# Substitutions in a minibinder against a Bifidobacterium addiction module antidote protein

The target is the addiction module antidote protein from Bifidobacterium.

Target sequence: MQSKQIQEAATVAYIEDQFKSEDPMLIQSAAGNLARLYGMTTLSQLTGLARPSLYRSLCENGNPSFQTMCRILDAMGYTVSVRRKEQNPNE

Starting binder sequence: SNEEEIIAKVAPVIKPFLEELDAFMRPLEREFWESRGDDDDDDDDDDDEEAQAFVDDQDRSYQRLRERLQPRLDAETEAIIEAARAA

Modelled complex:
Amino acid sequence: MQSKQIQEAATVAYIEDQFKSEDPMLIQSAAGNLARLYGMTTLSQLTGLARPSLYRSLCENGNPSFQTMCRILDAMGYTVSVRRKEQNPNE
Amino acid sequence: SNEEEIIAKVAPVIKPFLEELDAFMRPLEREFWESRGDDDDDDDDDDDEEAQAFVDDQDRSYQRLRERLQPRLDAETEAIIEAARAA
Repeated sequence: MQSKQIQEAATVAYIEDQFKSEDPMLIQSAAGNLARLYGMTTLSQLTGLARPSLYRSLCENGNPSFQTMCRILDAMGYTVSVRRKEQNPNE
Repeated sequence: SNEEEIIAKVAPVIKPFLEELDAFMRPLEREFWESRGDDDDDDDDDDDEEAQAFVDDQDRSYQRLRERLQPRLDAETEAIIEAARAA
């Protein structure tokens, strides 16, 4: 496919790589970048959250509930899973 | 040739583009939402004229900045794509 589609796929790939972070603020920031790419008005309609609530939940200093974050990610086609951290062998 | 490989080569170019967008947007968001306190972020604020005006302005500012930066991103990505397909 053409240059524009490759650019969009690369943007999504870059943002998705940030979801691998162990820092929740980076994950929240990545979700915010993805949401702007997806469309905040569309997400408002899909999640039932008002646009100001979406923006506040996804901003750097936002404090959304876990359920709210999962709702937003699910609306964009993402699922949340939990994995065990690697144990420190020197404990 | 391999679109997945080309996508991987373009992805690092995306980083500075998103960082410019964030650097512009984050201080404005921080200032506005900090001024409104630590209330539960899940509350519906759609009746609040100030919050609605802020997010409308943020949407417009984001789109204007994205449009201004897009030609540079397009040129950089086209160069990488051309080089990858020629190799």

All structures are computed, and each binding outcome is a prediction drawn from the modelled interface rather than a measurement.

## 1. G37T + D42T

G37T + D42T leaves predicted affinity about level with the starting design. In the binder's loop, position 37 loses its backbone hydrogen bond to target R56, and position 42 trades bonds to target S65 and T68 for a backbone bond to S53. Binder D41 takes over the abandoned S65 and T68, which may compensate.

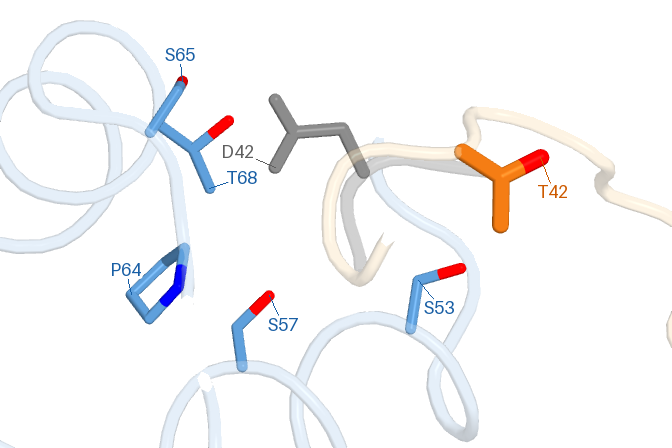
D42T, with the old side chain gray, the new one orange, and target S53, S65 and T68 blue. The close-ups each come from a single predicted structure, whose polar contacts are dashed; the description keeps to bonds found in a majority of the models.

## 2. M25L + A51S

The predicted effect of M25L + A51S is neutral. Leucine in the binder's first helix only grazes target R36, as methionine does. In the second helix, the small serine preserves alanine's packing against target P52.

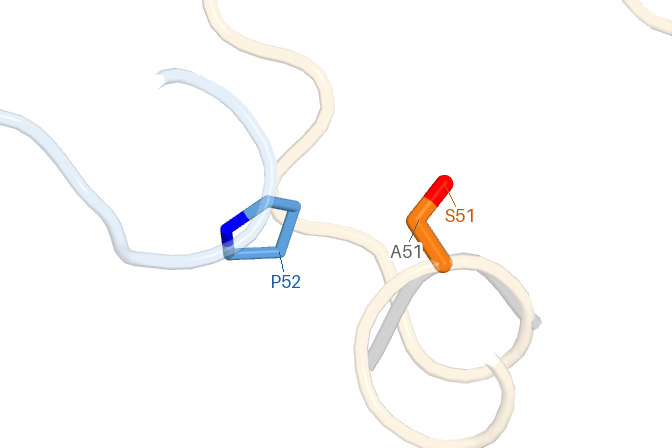
A51S beside target P52.

## 3. I7V + D59N

I7V + D59N is predicted to leave binding essentially unchanged. The shorter valine still reaches target A9 and A10. Uncharged N59 gives up a salt bridge to target R51 and a hydrogen bond to Y55, so these appear dispensable in this mutant.

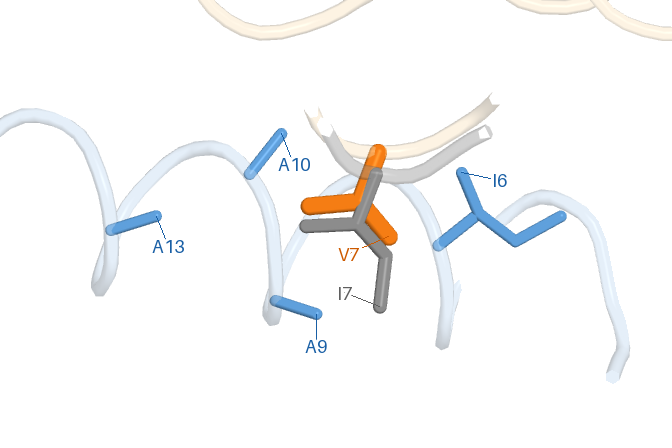
I7V with target I6, A9, A10 and A13.

## 4. Y62D + L73Y

Y62D + L73Y, in the second helix, is predicted to impair binding. Binder Y62 rests against target R36, whereas aspartate finds no stable partner despite its complementary charge. Binder Y73 stays against target Q7 and adds a hydrogen bond to T11. Lost aromatic packing is a plausible cause, although neither substitution is tested alone.

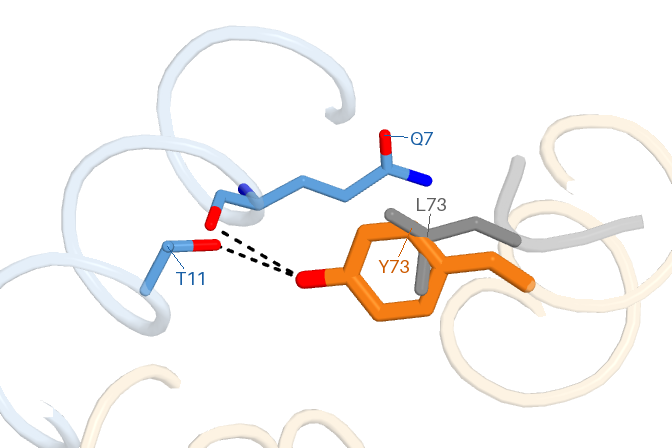
L73Y with target Q7 and T11.

## 5. W33I + E34M

With W33I + E34M, predicted affinity holds steady. Late in the first helix, tryptophan covers target P52, R56 and C59, but isoleucine retains only C59, and M34 loses a faint contact with target N61. Binder F32 now lies against target P52 and R56, and binder D45 pairs with that arginine, possibly offsetting the missing ring.

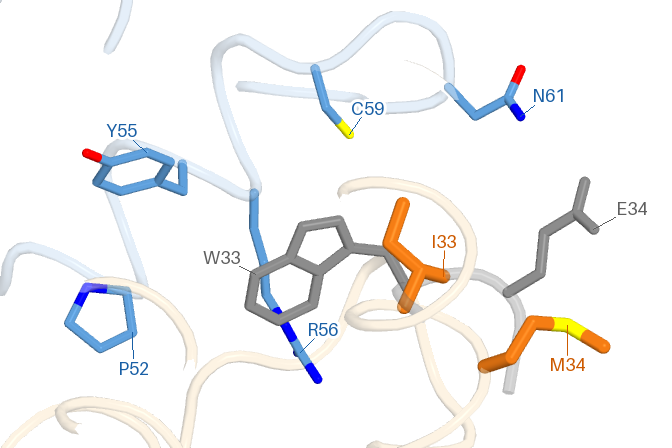
W33I + E34M with target P52, R56, C59 and N61.

## 6. R66I + L73K

R66I + L73K makes little predicted difference. Binder R66 has only a marginal contact with target L37 to lose. K73 sits against target Q7 as leucine does, presumably using the hydrocarbon part of its side chain.

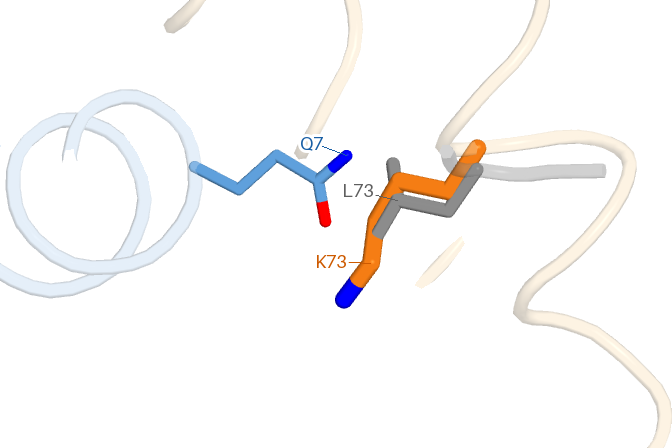
L73K beside target Q7.

## 7. E34Q + R85Y

Predicted binding is much the same with E34Q + R85Y. Binder position 34 still skims target N61. Near the binder's C-terminus, tyrosine forfeits arginine's hydrogen bond to the backbone of target M1, suggesting that this bond contributes little.

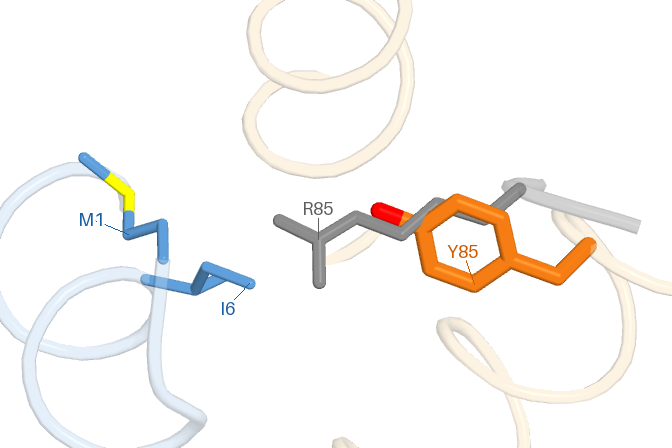
R85Y with target M1 and I6.

## 8. D42L + E78R

D42L + E78R has a neutral predicted effect, and the starting design remains the current lead. Loop position 42 exchanges hydrogen bonds to target S65 and T68 for hydrophobic contact with L49, perhaps an even trade. Binder position 78 hardly reaches target S3 with either charge.

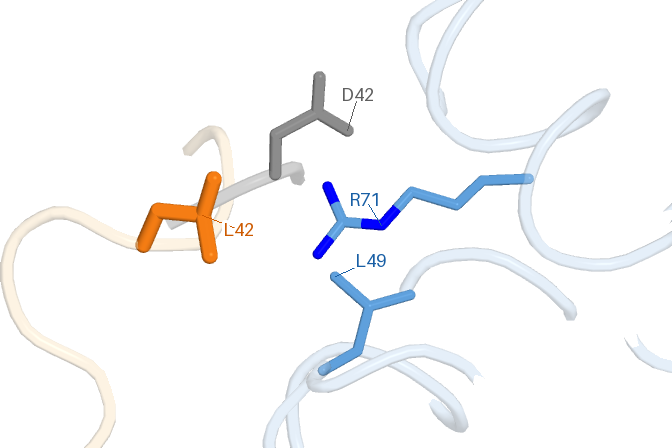
D42L with target L49 and R71, the old binder overlaid on the new pose.

## 9. D22E + E29D

D22E + E29D is predicted to improve binding, and this mutant becomes the current lead. In the first helix, the longer E22 keeps the hydrogen bond to target N33 and also reaches S29. The shorter D29 stays against target C59 but loses the salt bridge to R36. Elsewhere, binder L18 gains packing with target N33, and binder W33 a backbone bond to target R56. The new side-chain lengths may seat the helix better, but their contributions cannot be separated.

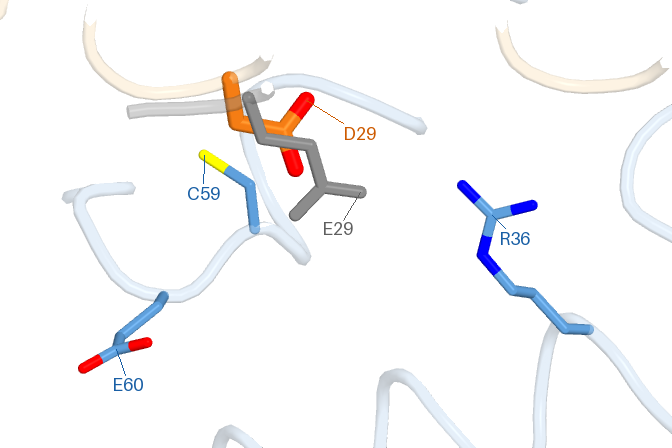
E29D with target R36, C59 and E60.

## 10. L18F + D45L

L18F + D45L leaves predicted affinity close to that of the current lead. The larger F18 adds target T11 to its contacts with Y14, I15 and N33, while L45 in the loop meets target P52 and S53. Binder W33 loses its packing with target P52, and binder D46 its salt bridge to R56, which may cancel these gains.

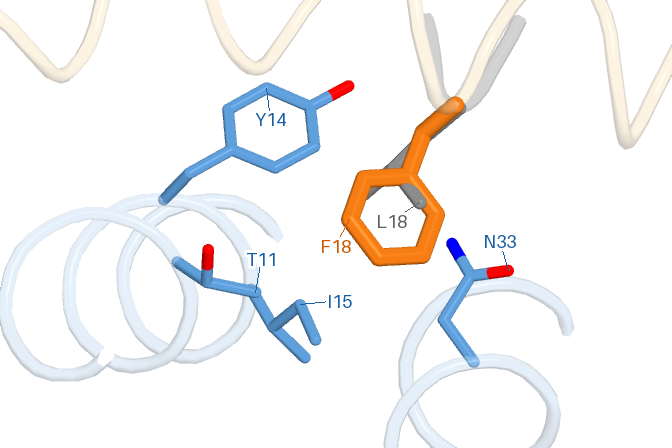
L18F with target T11, Y14, I15 and N33.

## 11. W33F + Q58E

The modelled interface deteriorates with W33F + Q58E. Binder position 33 loses target P52 and its backbone bond to R56, lying instead against R56, C59, N61 and G62. Binder E58 turns a hydrogen bond with target R36 into a salt bridge, but neighbouring D59 loses its own bridge to that arginine. Either the shifted ring or competition between the acids could be responsible.

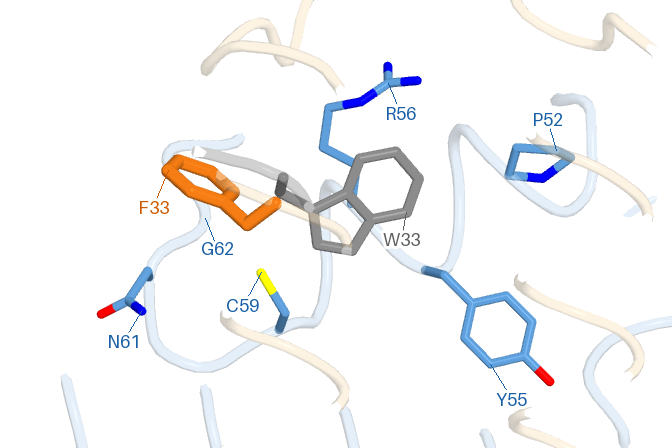
W33F with target P52, R56, C59, N61 and G62.

## 12. D46S + Q70K

No appreciable change in binding is predicted for D46S + Q70K. Serine removes the loop's salt bridge from position 46 to target R56, and lysine removes a second-helix hydrogen bond to target Q7. Other binder residues engage both partners, which may explain the tolerance.

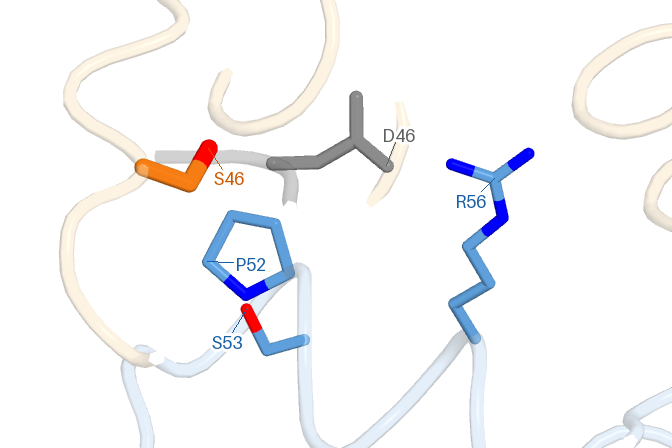
D46S with target P52, S53 and R56.

## 13. A11R + R85H

Predicted affinity scarcely moves with A11R + R85H. In the first helix, R11 lies against target A10 and A13 and forms a salt bridge with D17, well beyond alanine's light contacts. Binder H85 loses a glancing contact with target M1. The contacts do not explain the lack of benefit.

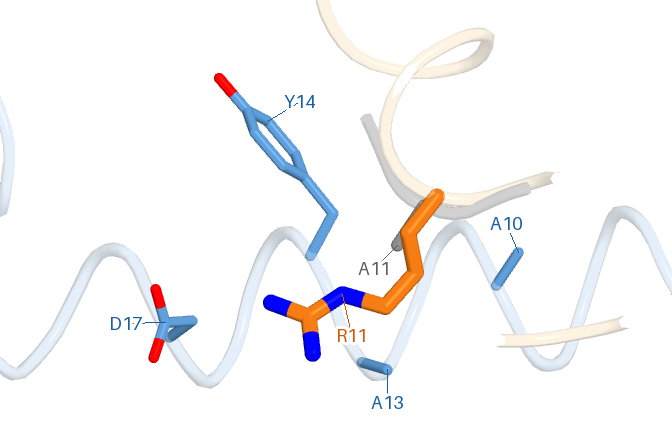
A11R with target A10, A13, Y14 and D17.

## 14. E22N + D74S

Predicted affinity rises with E22N + D74S, and both substitutions are carried into the current lead. Binder N22 keeps the hydrogen bond to target S29, drops the one to N33 and settles against E60. In the second helix, S74 surrenders a salt bridge to target K4 and a hydrogen bond to Q7. Binder E3 gains a bond to the backbone of target M1, and binder G37 a backbone bond to target R56. A neutral amide may suit the vicinity of acidic target E60 better than glutamate, although no mutant isolates this.

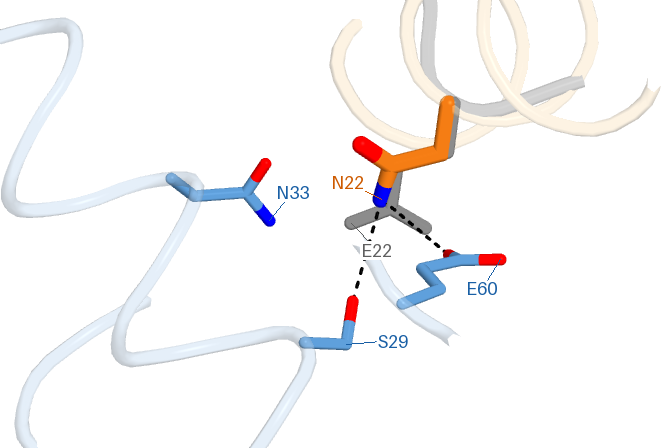
E22N with target S29, N33 and E60.

## 15. W33F + R66H

W33F + R66H is predicted to diminish binding sharply. Phenylalanine again lacks tryptophan's contact with target P52 and backbone bond to R56, shifting toward C59 and N61. H66 loses only a slight contact with target L37, but binder M25 and Q58 also disengage from target R36, suggesting a wider disturbance.

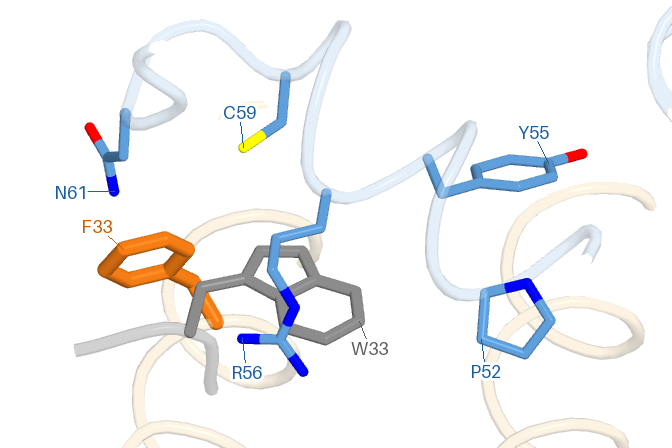
W33F with target P52, Y55, R56, C59 and N61.

## 16. W33F + D40G

The predicted effect of W33F + D40G is strongly negative. Glycine removes a tenuous loop contact with target N63 and may add flexibility. F33 shifts as before, and binder N22 loses its bond to target S29. W33F is common to three mutants with poorer predicted binding, making it the likely cause, though it never appears alone. Loss of tryptophan cannot be the whole explanation, since the W33I mutant is tolerated in the starting design. The phenyl ring's placement or the intervening substitutions may matter.

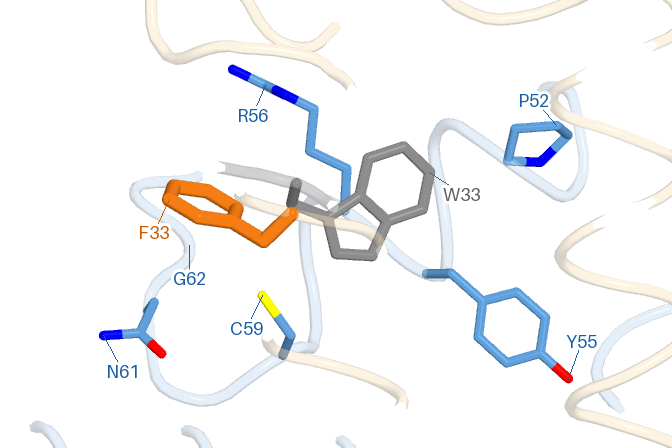
W33F amid target P52, R56, C59, N61 and G62.

## Final design and target preferences

The best design is mutant 14, which differs from the start by D22N + E29D + D74S. It is predicted to bind far better than the starting design, and its interface is modelled with confidence.

Final binder sequence: SNEEEIIAKVAPVIKPFLEELNAFMRPLDREFWESRGDDDDDDDDDDDEEAQAFVDDQDRSYQRLRERLQPRLSAETEAIIEAARAA

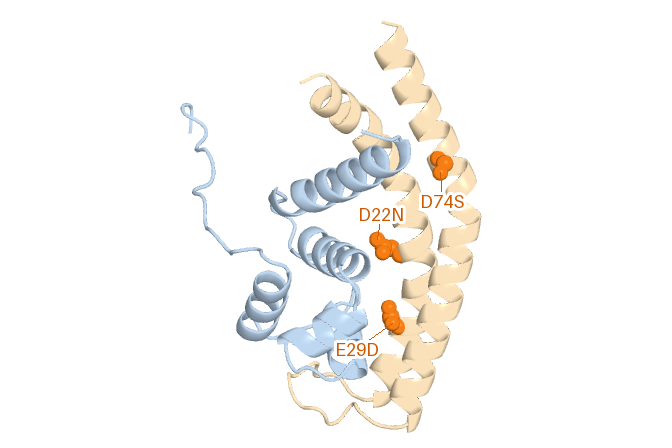
The final complex, with the target pale blue, the binder pale orange and the side chains changed by D22N + E29D + D74S as orange spheres.

The predictions favor a binder with hydrophobic side chains at positions 6, 7, 10, 14, 18 and 81 along the target's N-terminal helix, although of these only 7 and 18 are varied. Binder A51, Q52 and V55 cover target P52, while acids at 56 and 59 pair with target R51, the bridge from 59 appearing optional. The preferred combination has a neutral hydrogen-bonding amide at 22, near target S29 and E60, a short acid at 29 and a small polar residue at 74, each introduced as part of a pair.

The predictions also favor keeping tryptophan at binder position 33, against target P52 and R56, and tyrosine at 62, against target R36. They argue against phenylalanine at 33 and, less firmly, aspartate at 62. Binder positions 42 and 85 tolerate varied chemistry, and extra salt bridges or packing do not reliably raise predicted affinity.